User: The target is a lipid/polyisoprenoid-binding YceI-like domain-containing protein from Bacteroidota.

Target sequence: MKKMALALLSTAFLAGIYSFTGVSSIKEVITYKVEAGKSRVDWVGSKKNDFHTGFFNVKSGAVQVNAGKVTGGEFVIDLANIKVTDAAGAKLEGHLKSGDFFDVAKYGEATYKITNVVYSDETNATITGELNLKGASLPVSFKAAIRSADEKGLFAEAFFAMDRTLFGINYGVGNIAKDVQVAVHLYATK

Starting binder: SEEEIAAAQAEEIFEAYYKFAKKFLKKQKAKGKSPKQLRKLAKKLSKQLPEDVSDENRMLILEMAQ

Co-folded model of the target and the binder:
């Protein structure tokens, strides 16, 4: 009797708390699923008198949105199927897949997890997260434009430079630039 | 004020980055990286921060390798 009455009281108390205080604190978190076929990470690598362009596909991911603001996300980036979009084509793709660069036989994917989002205005935010790439895990922070996050979907973009040597990609240092220019275009739907 | 809001935002961005930069450098030290290698990595990490983060805060990242 006492044990059942205490259990019923505890359940009713917890339910009551969640009914009145938890409603405003529980969430209106909406999860958008990445549109893998529309989303990509473009890159430009350069040296003194030349450059190459290409991209990675975003294989999968999710973006968490609360009250129209991005609050989190996680993404899987396909390294194994890296594409070169200039005339260097498949030969450069083969080299980029090798142990000189991404070593995709061993490291076929990169992952990024958003850990902090600071909006500077209604559209622009600084995104910080943990990038796992080629066995290295390190912080990556960049400015992004959240172009839309509504009933039609989410569209976001970011443009930043990244020092490839932080990930142990050291091929051609002294000739090929350490900084890689990156353009992210992300589409996601509810 | 607008200046106070911007400073608070830059501080939040720095703190979020600093937490993971510290974790990364601690892991590199555990893997046997030398003090010179750690200082080089810290310098690269400090340069990757957005430009609105203060020079004083960038120096805190460099100090982690000491």
């Amino acid at each position: 009797m006492k044990k059942m009455a205490l259990a019923l009281l505890s359940t009713a108390f917890l339910a009551g708390i969640y009914s009145f205080t938890g409603v405003s604190s529980i969430k209106e978190v909406i999860t958008y699923k990445v549109e893998a076929g529309k989303s990509r990470v473009d890159w430009v690598g350069s040296k003194k008198n030349d450059f190459h362009t290409g991209f990675f596909n975003v294989k999968s991911g999710a973006v968490q949105v609360n009250a129209g603001k991005v609050t989190g996300g996680e993404f899987v980036i396909d390294l194994a199927n890296i594409k070169v979009t200039d005339a260097a084509g498949a030969k450069l793709e083969g080299h980029l897949k090798s142990g000189d660069f991404f070593d995709v036989a061993k490291y076929g994917e990169a992952t990024y997890k958003i850990t902090n989002v600071v909006y500077s205005d209604e559209t622009n935010a600084t995104i910080t997260g943990e990038l796992n790439l080629k066995g290295a895990s390190l912080p990556v922070s960049f400015k992004a434009a959240i172009r839309s996050a509504d009933e039609k979907g989410l569209f976001a973009e970011a443009f930043f430079a990244m020092d490839r040597t932080l990930f142990g990609i050291n091929y051609g240092v002294g000739n090929i630039a350490k900084d890689v220019q990156v353009a992210v275009h992300l589409y996601a739907t509810k | 004020s607008e200046e106070e809001i911007a400073a608070a935002q830059a501080e939040e961005i720095f703190e979020a980055y600093y937490k993971f930069a510290k974790k990364f450098l601690k892991k590199q030290k555990a893997k046997g990286k030398s003090p010179k290698q750690l200082r080089k990595l810290a310098k690269k990490l400090s340069k990757q921060l957005p430009e609105d983060v203060s020079d004083e805060n960038r120096m805190l990242i460099l100090e982690m390798a000491q």

Advisor: Every structure and outcome here is a computed prediction, not a measurement.

User: How would E12L in the binder change the interaction with the target?

Advisor: It is predicted to weaken it greatly. E12, on the binder's first helix, hydrogen-bonds to target N116 and rests against target V118. Leucine cannot form that bond and only grazes both residues, so this spot may suit a longer, polar side chain.

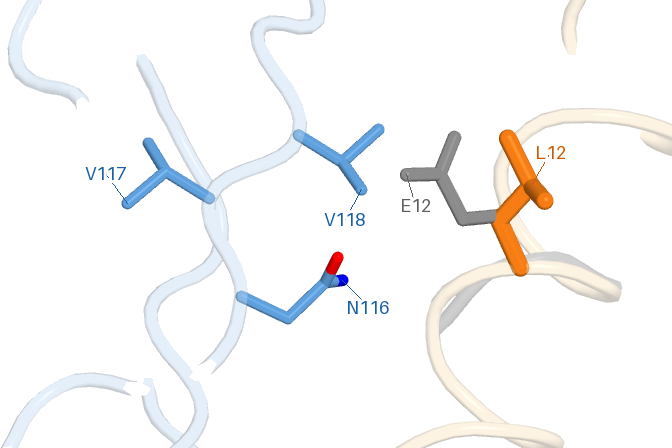
E12L near target N116 and V118, with the old side chain gray, the new one orange and target residues blue. Each close-up shows one of several predicted models, with close polar atoms joined by dashes; the text follows the consensus of the predictions, so the two can differ.

User: Should I prioritize F24T/K44R when choosing which binders to make?

Advisor: No, predicted binding falls sharply. On the first helix, T24 touches target L138 as F24 does. On the second, R44 keeps lysine's hydrogen bond to target T165 and its contact with L166. The unchanged partners don't explain the drop, and neither substitution can be blamed alone.

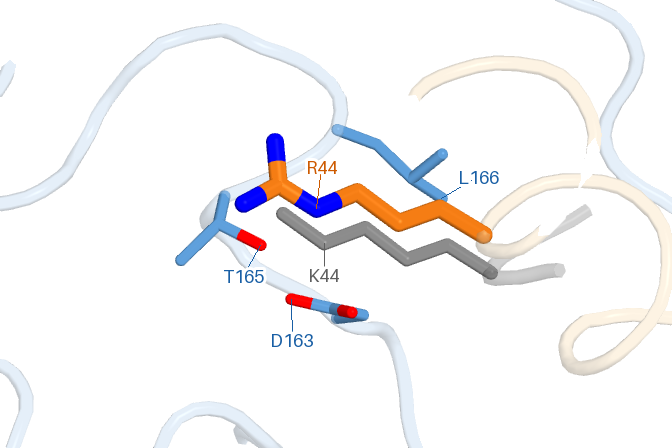
K44R near target D163, T165 and L166.

User: Before I put Y17R on the order sheet, does it hurt binding?

Advisor: Yes, predicted binding suffers badly. Y17, on the first helix, lies against target P139 and S141, whereas the arginine candidate cannot be placed reliably on the target. Aromatic rings pack well against proline, and a flexible, charged chain is probably a poor replacement.

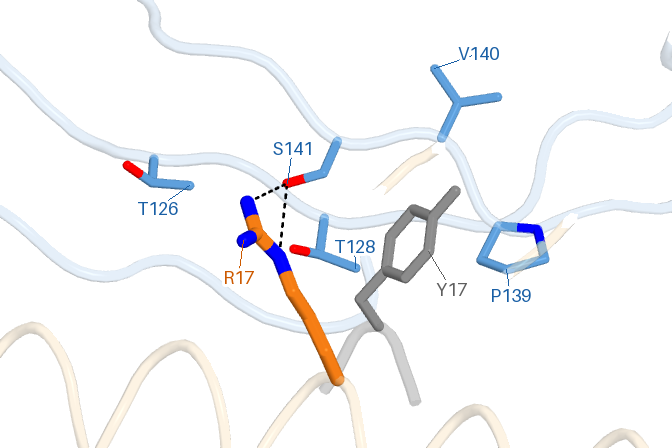
Y17R near target P139, V140 and S141.

User: Would Q48L bind more weakly than the running best, or more strongly?

Advisor: Much more weakly, by the prediction. Q48, on the second helix, hydrogen-bonds to the backbone of target D163 and touches L166. Leucine loses that bond, and the binder shifts: L48 meets target L138, V140 and L166 and forms a backbone hydrogen bond with S141.

Binder Q9 and Y17 gain contacts, but E12 and K44 lose their hydrogen bonds to target N116 and T165, and A16 leaves target T128. Glutamine's amide may help hold both helices in register.

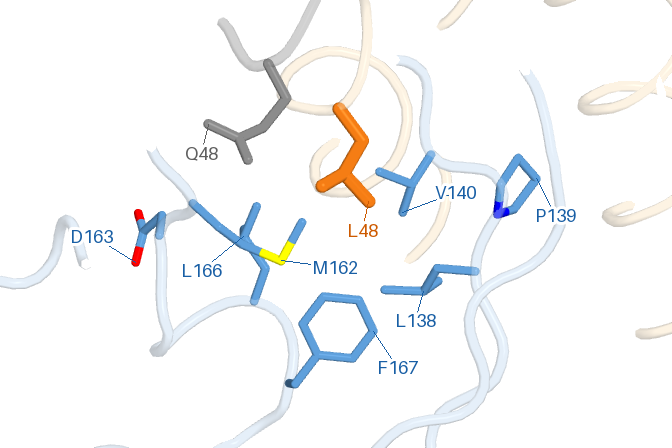
Q48L near target L138, V140, D163 and L166.

User: How would I13H/F24H change the interaction?

Advisor: It is expected to weaken it greatly, leaving no dependable bound arrangement. In the running best, I13 sits against target V118 and T126, and F24 against target L138. More polar rings may fit these nonpolar contacts poorly, though the two effects can't be separated.

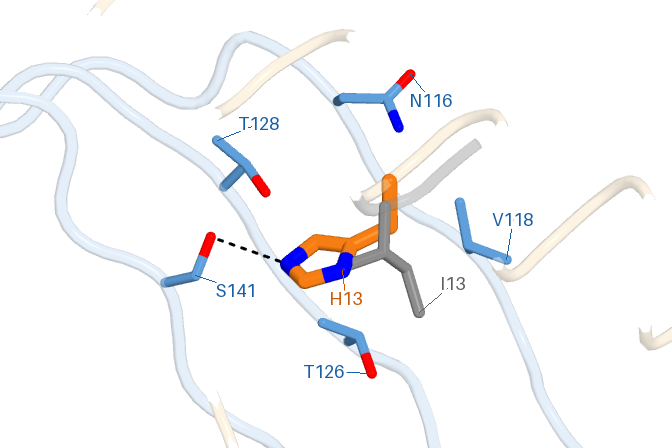
I13H near target V118, T126 and T128.

User: Should I prioritize K27R/V53I?

Advisor: Yes, predicted binding rises, and this candidate becomes the running best. K27, on the first helix, has no lasting target contact, while arginine forms a salt bridge with target E130 and a hydrogen bond to the backbone of S137. Its broad guanidinium group can serve both partners. Loop position 53 makes no stable contact with either side chain. Arginine is the likelier contributor, but the pair doesn't isolate it.

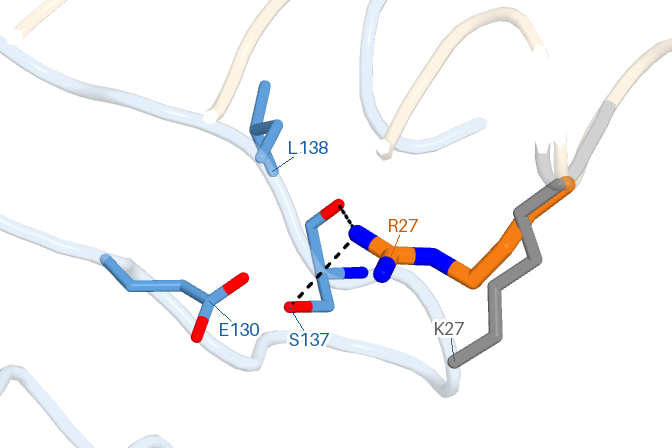
K27R near target E130, S137 and L138.

User: Before I order K22R, does it hurt binding?

Advisor: No, it is predicted to be essentially neutral. Neither lysine nor arginine at this first-helix position engages the target consistently, and the charge is unchanged. The running best keeps K22.

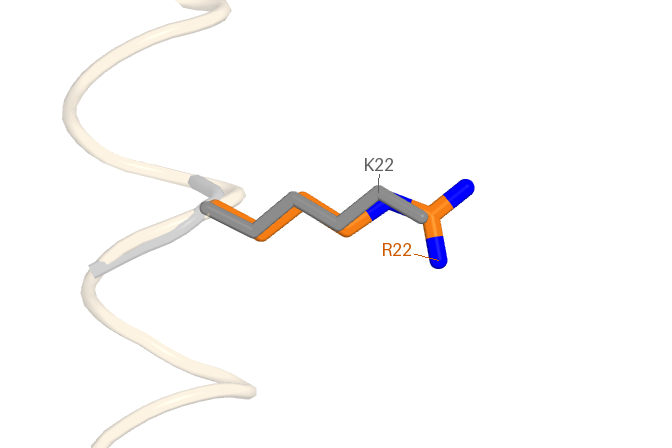
K22R, with no target residue close enough to draw.

User: Would R27L bind more weakly or more strongly?

Advisor: More weakly, according to the prediction. Leucine gives up the salt bridge to target E130 and the backbone hydrogen bond to S137, with no persistent contact in return. In this design, those polar links appear to be useful.

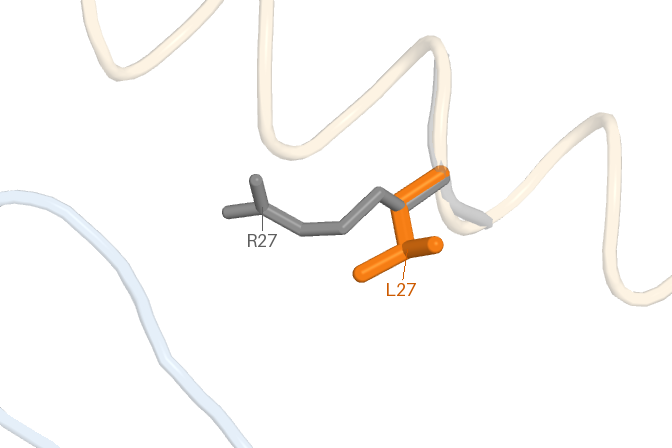
R27L, with the old binder laid onto the new pose and no target residue close enough to draw.

User: How would F20T/P50L change the interaction?

Advisor: It is predicted to weaken it. F20, on the first helix, covers target T115, E130 and P139; the smaller threonine trades T115 for L138. In the binder's loop, P50 touches target S141, a contact leucine loses.

The binder also shifts: E12, Y17 and A21 gain packing against target N116, V140 and P139 respectively, while Q48 leaves target L166. Less nonpolar bulk at 20 or the loss of proline's rigidity could be responsible.

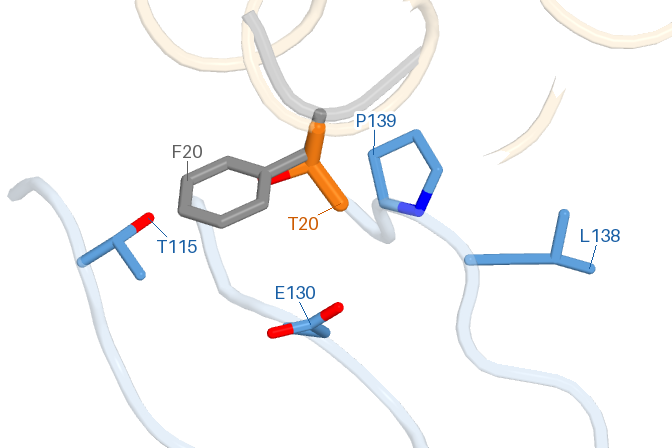
F20T near target T115, E130, L138 and P139.

User: Should I prioritize R27Q/P50I?

Advisor: No, predicted binding drops steeply. The pair removes the arginine that meets target E130 and S137 and the proline that meets target S141, and no trustworthy pose emerges. Both candidates lacking P50 do worse, which hints that proline helps shape the loop, but each carries another substitution.

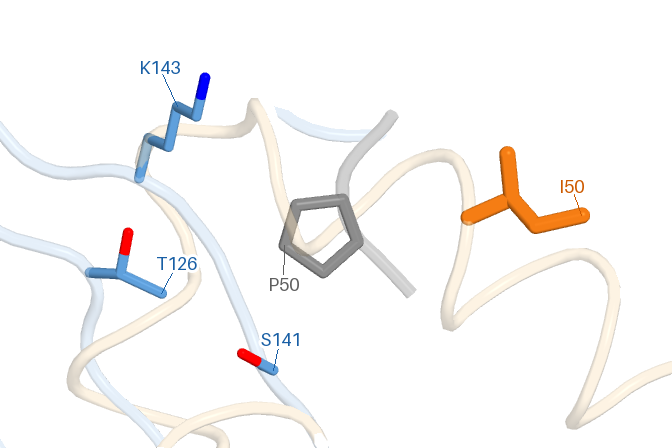
P50I near target T126, S141 and K143, with the variant laid onto the earlier design's pose.

User: Before F20L goes on the order sheet, does it hurt binding?

Advisor: No, it is predicted to help, and it joins K27R/V53I in the running best. Leucine keeps the contacts with target E130 and P139 and touches G129 in place of T115. Binder K23 also forms a salt bridge with E130. A smaller but still hydrophobic side chain may sit closer to the target strand and leave room for that pairing.

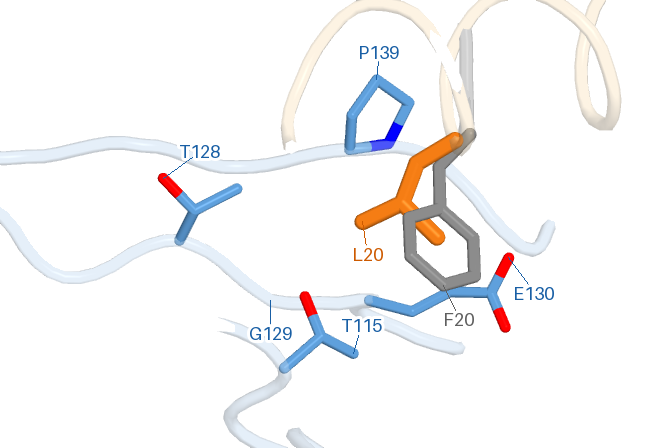
F20L near target T115, G129, E130 and P139.

User: Would L20I bind more weakly or more strongly?

Advisor: Probably neither; the predictions are roughly equal. Isoleucine retains target G129, E130 and P139 and adds L138, while binder D52 loses a loop salt bridge to target K143. Either medium-sized aliphatic side chain seems to fit, and L20 stays.

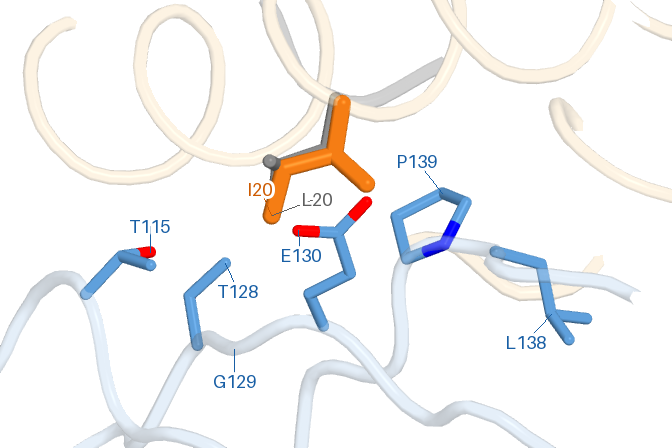
L20I near target G129, E130, L138 and P139.

User: How would R27H change the interaction?

Advisor: Predicted binding hardly changes. Histidine loses the salt bridge to target E130 and makes no regular contact, but binder K23 now also packs against E130. With lysine already pairing with that glutamate, a second positive partner may be dispensable.

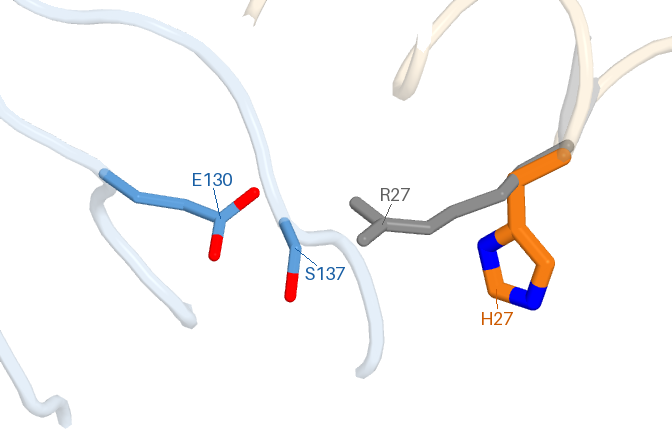
R27H near target E130 and S137.

User: Should I prioritize R27S?

Advisor: There is no particular reason to, as predicted binding is about the same. The short serine also loses the bridge to target E130, and again binder K23 packs there. The earlier R27L loss comes in a design with F20 and without the K23 bridge, so arginine's value may depend on its neighbors. R27 stays.

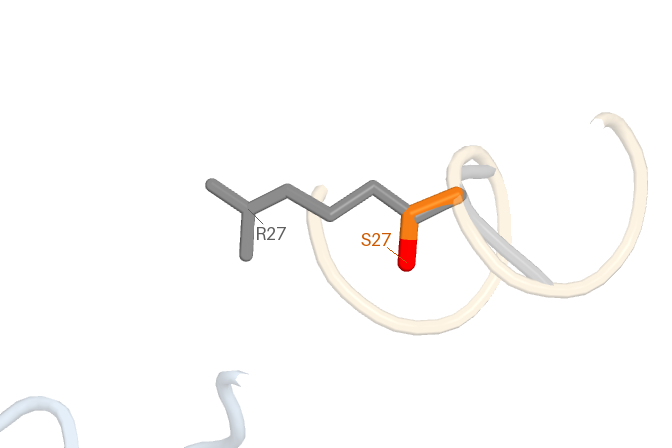
R27S, with the old binder laid onto the new pose and no target residue close enough to draw.

User: Before I order E12Q, does it hurt binding?

Advisor: No, it is expected to be about neutral, so E12 remains. Glutamine still rests on target V118 but loses the hydrogen bond to N116. That bond alone is therefore unlikely to explain the E12L result. Glutamate-like shape and polarity may matter more, although the two candidates have different backgrounds.

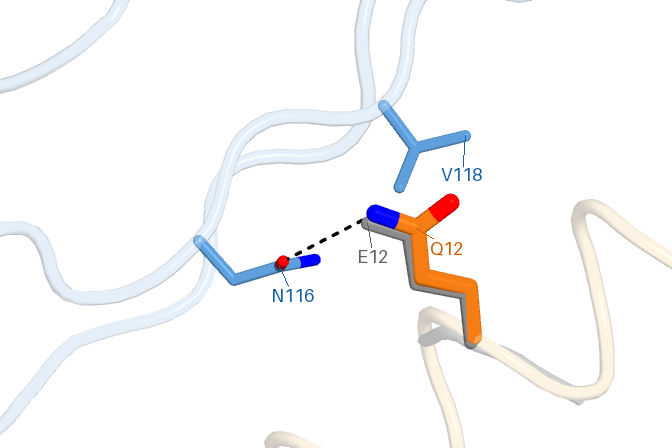
E12Q near target N116 and V118.

User: Would F24N bind more weakly or more strongly?

Advisor: The two are predicted to bind about equally. In the running best, F24 touches target L138, P139 and L166. Asparagine keeps L138, adds S137 and hydrogen-bonds to E130.

Binder L20 and L41 gain contacts with target T115 and L138 respectively, and K44 bonds to the backbone of target T165. Meanwhile, binder Y17 leaves target S141 and D52 loses its bridge to target K143. Gains and losses may cancel, so an aromatic ring seems optional here. F24 stays.

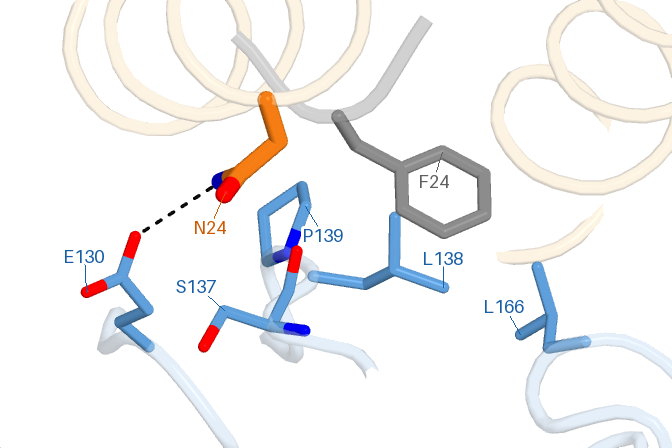
F24N near target E130, S137, L138, P139 and L166.

User: Which design is best overall?

Advisor: The one carrying F20L/K27R/V53I, which has a confidently modelled interface and is predicted to bind far better than the start.

Final binder: SEEEIAAAQAEEIFEAYYKLAKKFLKRQKAKGKSPKQLRKLAKKLSKQLPEDISDENRMLILEMAQ

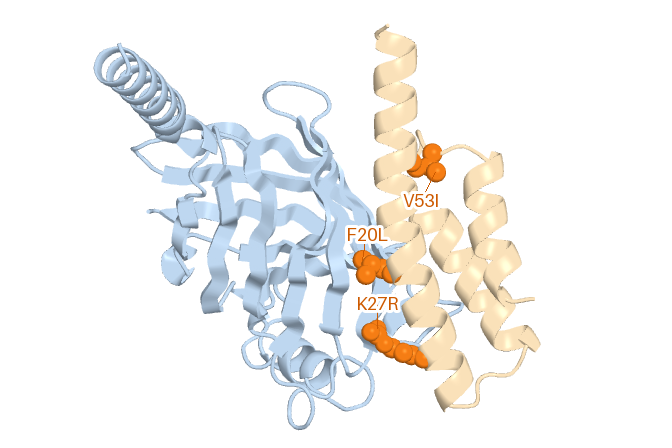
The final complex, with the target pale blue, the binder pale orange and the side chains changed by F20L/K27R/V53I as orange spheres.

User: What does this target want from a binder?

Advisor: The predictions favor a first helix with mostly nonpolar contacts on the target's strands: binder I13 on V118 and T126, A16 on N116 and T128, an aromatic Y17 on P139 and S141, and leucine or isoleucine at 20 on G129, E130 and P139. Position 24, beside target L138, accepts phenylalanine or asparagine.

Polar residues flank these contacts. Binder Q9 bonds to the backbone of target Y119, position 12 suits glutamate or glutamine, and target E130 pairs with binder K23 and R27, the arginine seeming replaceable once L20 and the lysine bridge are present. On the second helix, K44, L45 and Q48 gather around target L166, with K44 bonding to T165 and Q48 to the D163 backbone. Loop residue D52 pairs with target K143.

The predictions argue against leucine at 12 or 48, arginine at 17, and leucine at 27 alongside F20. They also disfavor F24T/K44R, I13H/F24H and both pairs that replace P50, though the individual causes remain unresolved.